Side-chain substitutions in a nanobody modelled against plastocyanin

The target is plastocyanin from the fern Dryopteris crassirhizoma, a small copper protein that carries electrons in photosynthesis. The site consists mostly of loops, in which acidic and polar residues lie alongside a few hydrophobic ones. The binder is a nanobody with three complementarity-determining loops, CDR1 to CDR3.

Target sequence: AKVEVGDEVGNFKFYPDSITVSAGEAVEFTLVGETGHNIVFDIPAGAPGTVASELKAASMDENDLLSEDEPSFKAKVSTPGTYTFYCTPHKSANMKGTLTVK

Starting binder sequence: QVQLQESGGGLVQAGGSLRLSCAASGHTFSIYSIGWFRQAPGKEREFVGAILWSSGKTSYADSVKDRFTISRDNAKNTVYLEMNNLKPEDTAVYYCAAIVILGKRGRGLYYYDYWGQGTQVTVSS

Residues are numbered sequentially along each chain, without an antibody numbering scheme. All structures and binding outcomes here are predictions, with no measured affinities behind them. Each variant is made from, and compared with, the best design so far, called the reference. Substitutions are always in the binder.

(1) In the variant with Leu52 to Tyr, Lys57 to Arg and Leu109 to Phe, predicted binding is far weaker than in the starting design. In the reference, Leu52 of CDR2 rests against target Glu34, while Lys57 hydrogen-bonds to the backbone of target Glu8 and touches Val9. Leu109 of CDR3 pairs backbone to backbone with target Leu65 and lies against Ser67. All three replacements are larger and may crowd these contacts, but the variant has no reliable modelled placement to show this.

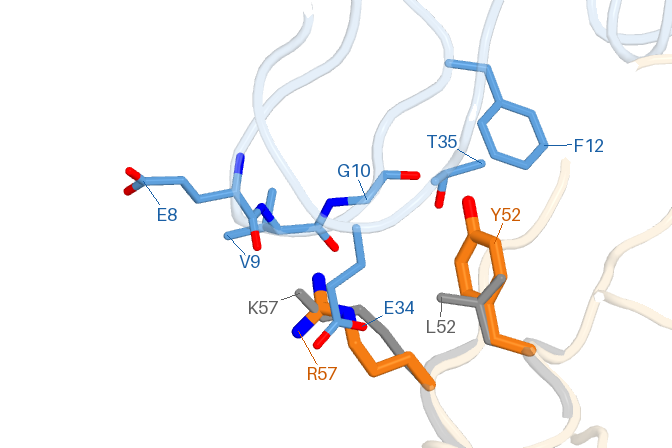
Lys57 to Arg and Leu52 to Tyr, overlaid on the reference pose near target Glu8, Val9 and Glu34, with old side chains gray, new ones orange and target residues blue. Here and below, any dashes link polar atoms that lie close in one sampled model; the text goes by what most predictions agree on, which may be fewer bonds.

(2) Substituting Ser59 to Val, Gly108 to Thr and Tyr111 to Phe is predicted to weaken binding greatly. Ser59 of CDR2 hydrogen-bonds to the backbone of target Gly10, and Gly108 of CDR3 only grazes the target. Nearby Tyr111 hydrogen-bonds to the backbone of target Glu62 and lies against Asn63, Asp64, Leu65 and Pro89. Valine and phenylalanine each lack a hydroxyl, a plausible cost, although no clear binding mode emerges to confirm it.

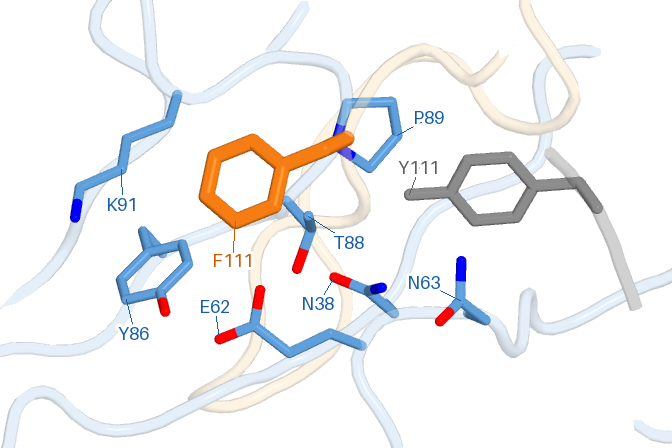
Tyr111 to Phe, overlaid on the reference pose near target Glu62, Asn63 and Pro89.

(3) The variant with Gly108 to Arg and Tyr110 to Ser is expected to bind far less strongly than the reference. It places a positive charge near an acidic target loop and removes the CDR3 ring that rests on target Asn63. Its position on the target is uncertain, and the original contacts do not explain so large a loss.

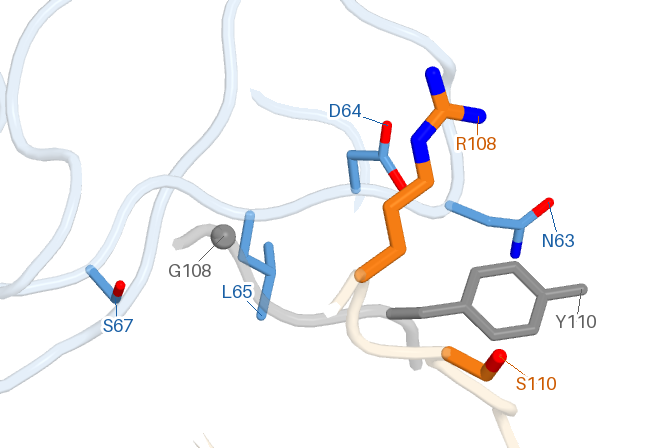
Gly108 to Arg and Tyr110 to Ser, overlaid on the reference pose near target Asn63, Asp64, Leu65 and Ser67.

(4) With Tyr32 to Glu, Gly108 to Arg and Asp113 to Leu, predicted binding goes up, and this variant becomes the reference. Where glycine offered almost nothing, Arg108 lies along target Met60, Asp64 and Leu65, and forms both a salt bridge and a backbone-directed hydrogen bond with Glu70. Glu32 in CDR1 keeps tyrosine's bond to the backbone of target Gly36, loses that to Glu34 and touches Thr35. Leu113 in CDR3 merely brushes target Pro89. Arginine's long, positively tipped chain suits this partly hydrophobic, partly acidic patch, but it was also present in variant 3, so the accompanying substitutions seem to matter.

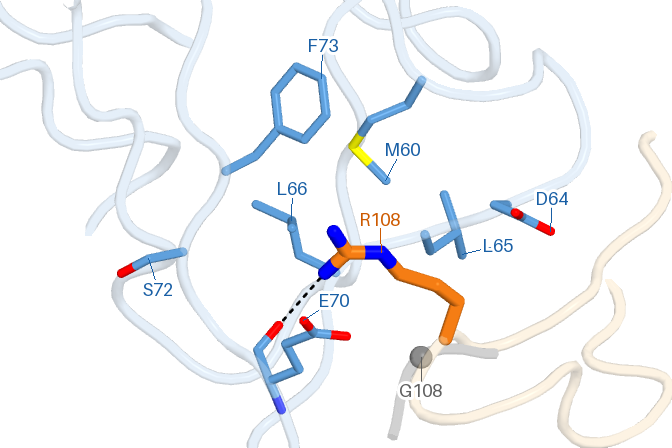
Gly108 to Arg beside target Met60, Asp64, Leu65 and Glu70.

(5) Next to the new reference, the variant with Ile101 to Tyr, Leu109 to Trp and Tyr111 to Ser is predicted to bind much worse. Ile101 of CDR3 scarcely reaches target Leu65, whereas Leu109 pairs with its backbone and Tyr111 covers its side chain. Serine keeps a hydroxyl but probably cannot span the distance to target Glu62, and the two new rings may be hard to accommodate. The complex is too poorly defined to separate these effects.

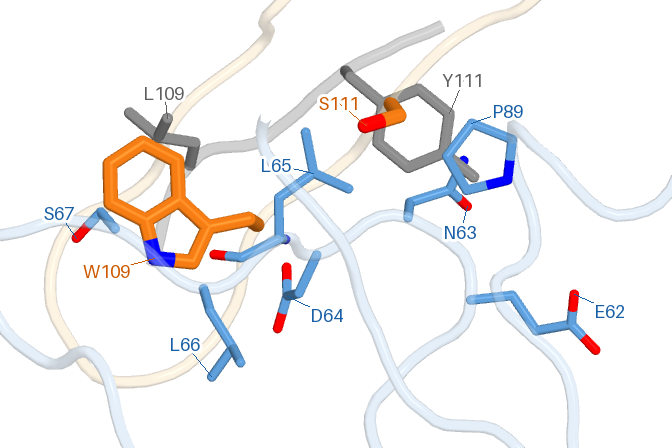
Tyr111 to Ser and Leu109 to Trp, overlaid on the reference pose near target Glu62, Leu65, Ser67 and Pro89.

(6) In the variant with Lys57 to Ser, Ile99 to Glu and Tyr110 to Gly, the modelled association is far weaker, with no dependable geometry. Serine is probably too short to keep lysine's bond to the backbone of target Glu8, and glycine gives up the contact with target Asn63. Ile99 of CDR3 rests on target Pro89 and His90, where glutamate would put a charge against a largely nonpolar surface.

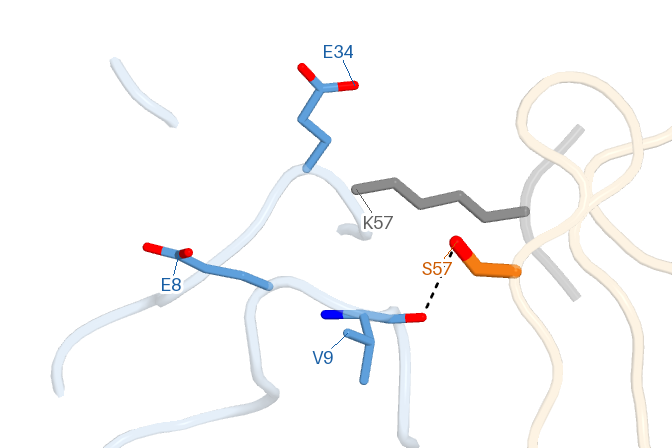
Lys57 to Ser near target Glu8, Val9 and Glu34.

(7) Substituting Thr58 to Val, Ile99 to Met and Tyr110 to Trp sharply weakens predicted binding. Thr58 of CDR2 hardly meets target Val9, and the other two replacements keep their hydrophobic or aromatic character. Shape may therefore matter beside target Pro89 and Asn63, though without a settled placement the cause remains open.

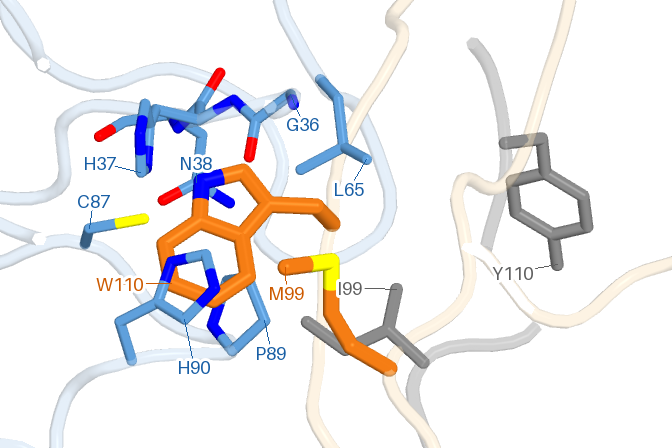
Tyr110 to Trp and Ile99 to Met, overlaid on the reference pose near target Leu65, Pro89 and His90.

(8) The variant with Arg108 to Ser, Leu109 to Phe and Tyr111 to Phe is expected to bind much less strongly than the reference. Serine cannot form the salt bridge with target Glu70, Phe111 lacks the hydroxyl that presumably bonds to target Glu62, and Phe109 adds bulk beside target Ser67. Three closely spaced contacts are altered at once, and no trustworthy arrangement is found.

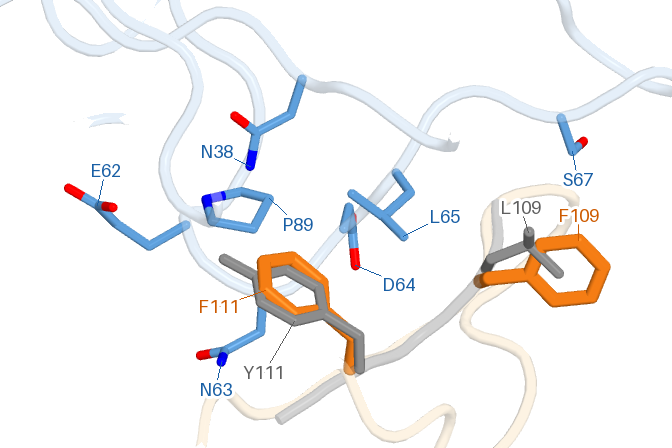
Tyr111 to Phe and Leu109 to Phe near target Glu62, Asn63, Leu65 and Ser67.

(9) With Leu52 to His, Ile101 to Met and Arg108 to Leu, predicted binding falls steeply and the binder's position becomes uncertain. Histidine puts a polar ring where leucine rests on target Glu34 and Thr35, while position 101 has little contact to lose. Leu108 might still meet target Met60 and Leu65, but it has no charge to offer Glu70, which may contribute to the loss.

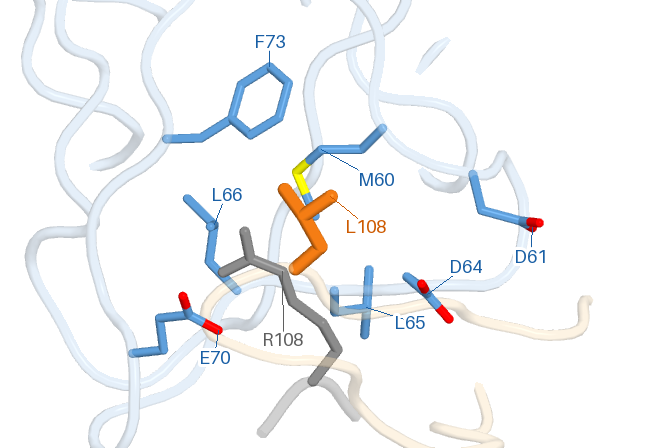
Arg108 to Leu, overlaid on the reference pose near target Met60, Leu65 and Glu70.

(10) Next to the reference, the variant with Arg108 to Ser, Leu109 to Phe and Tyr111 to Asp is computed to bind far worse. It differs from variant 8 only at position 111, and likewise has no well-defined placement. Aspartate removes the ring that covers target Leu65 and Pro89, and may be repelled by target Glu62 and Asp64.

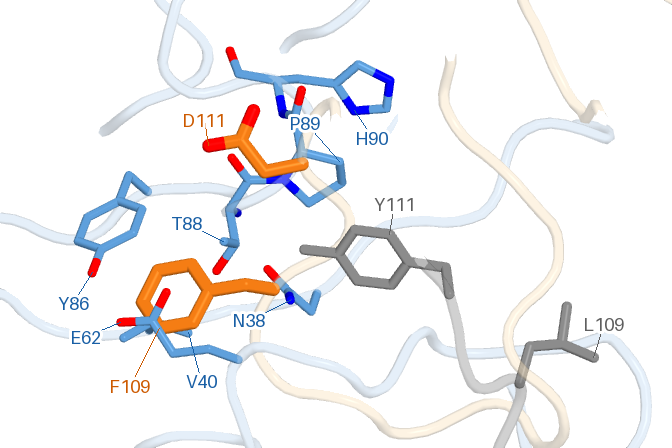
Tyr111 to Asp and Leu109 to Phe, overlaid on the reference pose near target Asn38, Glu62 and Pro89.

(11) In the variant with Ile99 to Phe, Lys104 to His and Tyr110 to Asp, predicted binding is much weaker. Lys104 of CDR3 forms a salt bridge with target Asp69, which a mostly neutral histidine is unlikely to keep. Phenylalanine may crowd target Pro89 and His90, and Asp110 brings negative charge toward an acidic loop. No reliable structure is available to test these inferences.

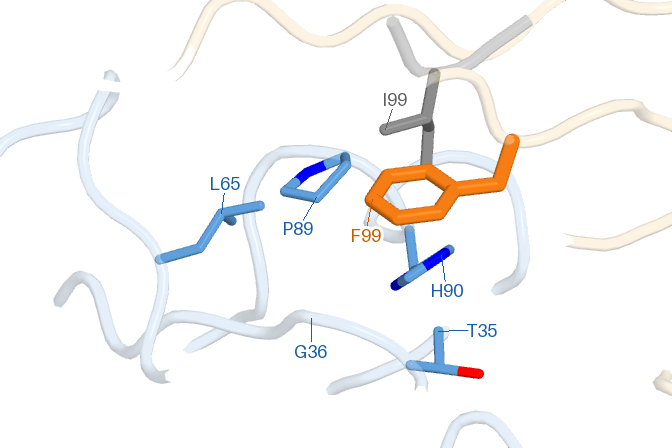
Ile99 to Phe near target Leu65, Pro89 and His90.

(12) Substituting Glu32 to Pro, Ser55 to Ile and Arg107 to Pro is predicted to weaken binding severely, leaving the binding mode unresolved. In the reference, Glu32 bonds to the backbone of target Gly36, Ser55 of CDR2 to target Glu34, and the backbone of Arg107 in CDR3 to target Ser67. Isoleucine has no hydroxyl, and proline lacks a backbone NH and restricts loop shape, so all three hydrogen bonds may be lost.

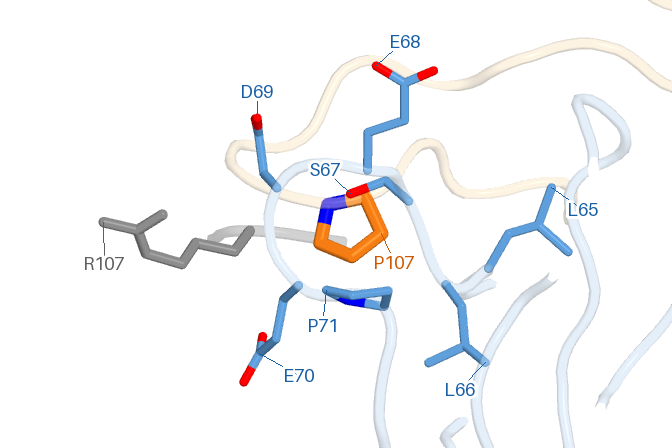
Arg107 to Pro, overlaid on the reference pose near target Ser67, Asp69 and Glu70.

(13) The variant with Ile99 to Val, Lys104 to Tyr and Tyr110 to Ser is expected to bind more strongly, and it becomes the reference. Tyr104 exchanges the salt bridge with target Asp69 for packing against Ser67 and Asp69, perhaps because a broad ring suits this loop surface. Val99 only skims target Pro89 and His90, and Ser110 scarcely reaches target Asn63. Binder Lys57 regains a contact with target Val9, while binder Tyr111 loses its backbone pairing with target Asn63. Close packing at positions 99 and 110 thus appears dispensable here, even though Ser110 also appeared in variant 3.

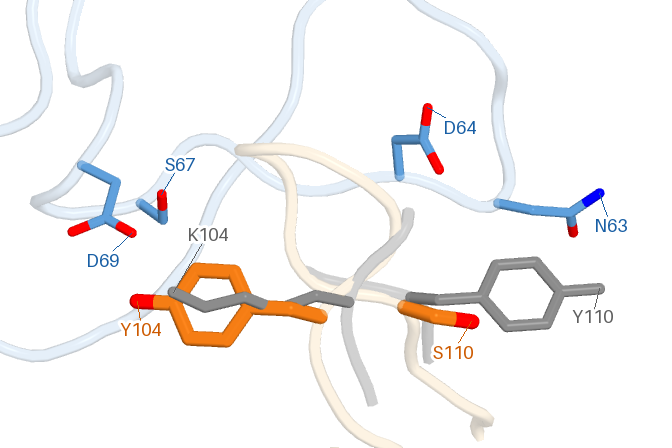
Lys104 to Tyr and Tyr110 to Ser beside target Asn63, Asp64, Ser67 and Asp69.

(14) With Ser55 to Thr and Arg108 to Lys, predicted binding drops a long way. Lys108 keeps the salt bridge with target Glu70 and the contacts with Met60 and Asp64, but loses arginine's contacts with Leu65 and Leu66. Thr55 no longer hydrogen-bonds to target Glu34, and binder Leu52 shifts from that residue to Thr35. Either substitution could be responsible, but keeping the charge and the hydroxyl is evidently not enough in this model.

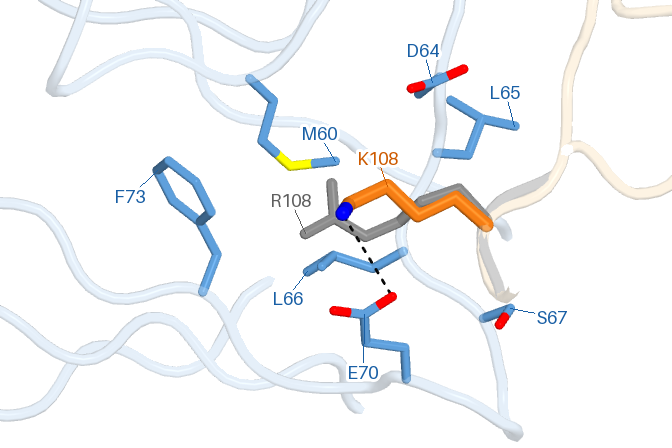
Arg108 to Lys beside target Met60, Asp64, Leu65, Leu66 and Glu70.

(15) Next to the reference, the variant with Glu32 to Phe, Tyr104 to Glu and Arg108 to Gly is predicted to bind far worse. Phenylalanine cannot hydrogen-bond to target Gly36 through its side chain, Glu104 would face the like charge of target Asp69, and glycine forfeits the salt bridge with target Glu70. A poorer charge match is plausible, although the placement is too uncertain to show it.

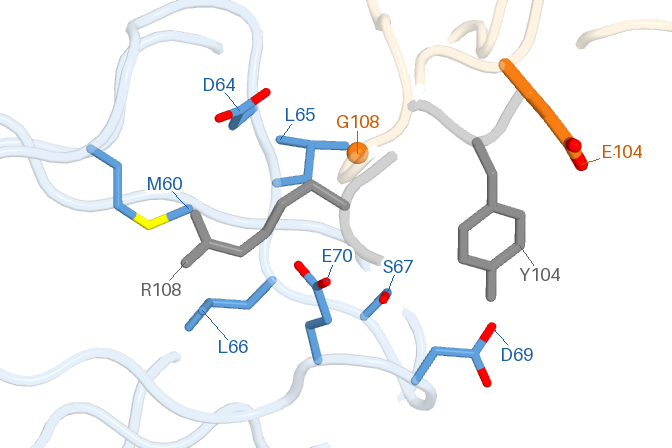
Arg108 to Gly and Tyr104 to Glu, overlaid on the reference pose near target Leu65, Ser67, Asp69 and Glu70.

(16) In the variant with Glu32 to Tyr, Tyr104 to Lys and Arg108 to Gly, computed binding is far weaker and no consistent complex forms. All three positions return to their starting residues, removing Arg108's contacts from target Met60 to Glu70 and Tyr104's packing on target Ser67 and Asp69. The remaining Val99, Ser110 and Leu113 therefore seem unable to support the interface without at least some of the reverted substitutions.

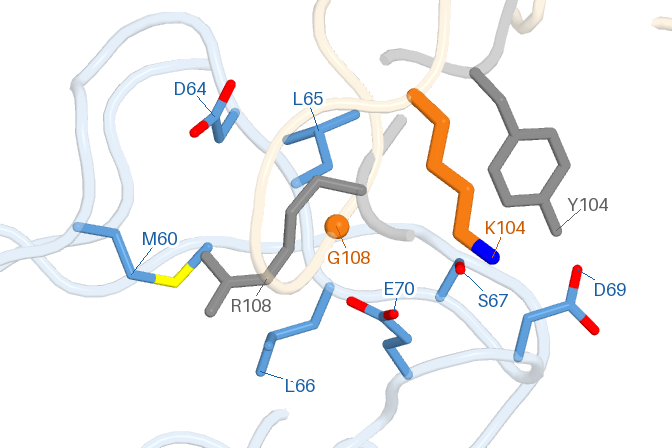
Arg108 to Gly and Tyr104 to Lys, overlaid on the reference pose near target Met60, Ser67, Asp69 and Glu70.

(17) Substituting Val100 to Ala and Tyr112 to Gln strengthens predicted binding, and both changes are kept. Neither CDR3 position has a persistent target contact before or after. Elsewhere, binder Lys57 gains a salt bridge with target Glu34, and binder Tyr111 loses its contact with target Asp64. The effect is presumably indirect, perhaps through loop shape.

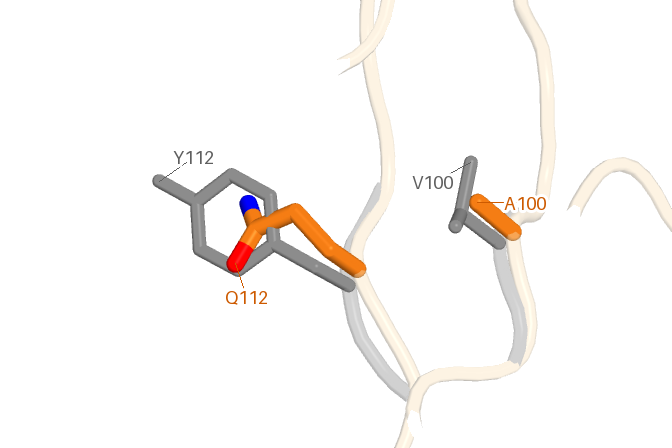
Val100 to Ala and Tyr112 to Gln, with no target residue close enough to be drawn.

Variant 17 is the best design overall, with a confidently modelled interface and predicted binding far stronger than at the start. It carries Glu32, Val99, Ala100, Tyr104, Arg108, Ser110, Gln112 and Leu113.

Final binder sequence: QVQLQESGGGLVQAGGSLRLSCAASGHTFSIESIGWFRQAPGKEREFVGAILWSSGKTSYADSVKDRFTISRDNAKNTVYLEMNNLKPEDTAVYYCAAVAILGYRGRRLSYQLYWGQGTQVTVSS

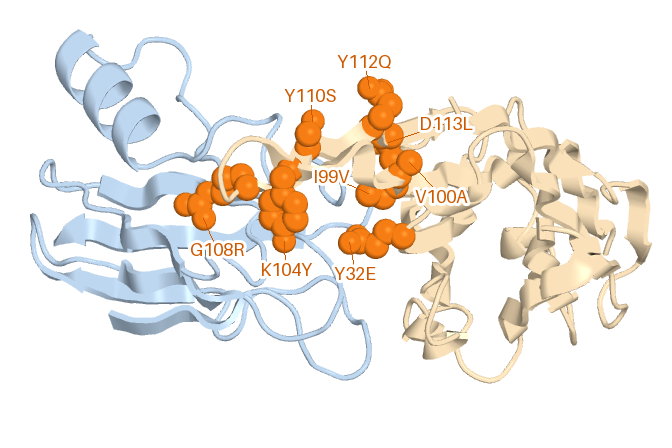
The final complex, with the target pale blue, the binder pale orange and side chains that differ from the start as orange spheres.

Because every variant combines substitutions, preferences at single positions remain inferences. In CDR3, the predictions favor arginine at 108, which pairs with target Glu70 while lying along Met60 and Asp64 to Leu66. They also favor tyrosine at 104 against target Ser67 and Asp69, and tyrosine at 111, with its hydroxyl toward target Glu62 and its ring on Leu65 and Pro89. Binder Arg107 and Leu109 supply backbone hydrogen bonds to target Ser67 and Leu65, respectively.

Outside CDR3, the favored design has glutamate at 32 bonding to target Gly36, a small hydroxyl-bearing serine at 55 for target Glu34, and lysine at 57 reaching both Glu8 and Glu34. Binder Phe47, Ala50 and Leu52 give hydrophobic cover to target Phe12, while framework Phe37, Phe47 and Trp115 meet the target at Ser92 and Ala93. Small residues suffice at binder positions 99 and 110. The predictions disfavor combinations that replace Tyr111, shorten Arg108, put a ring at 52 or 109, introduce proline at 32 and 107, or add acidic side chains to CDR3 where it faces the target.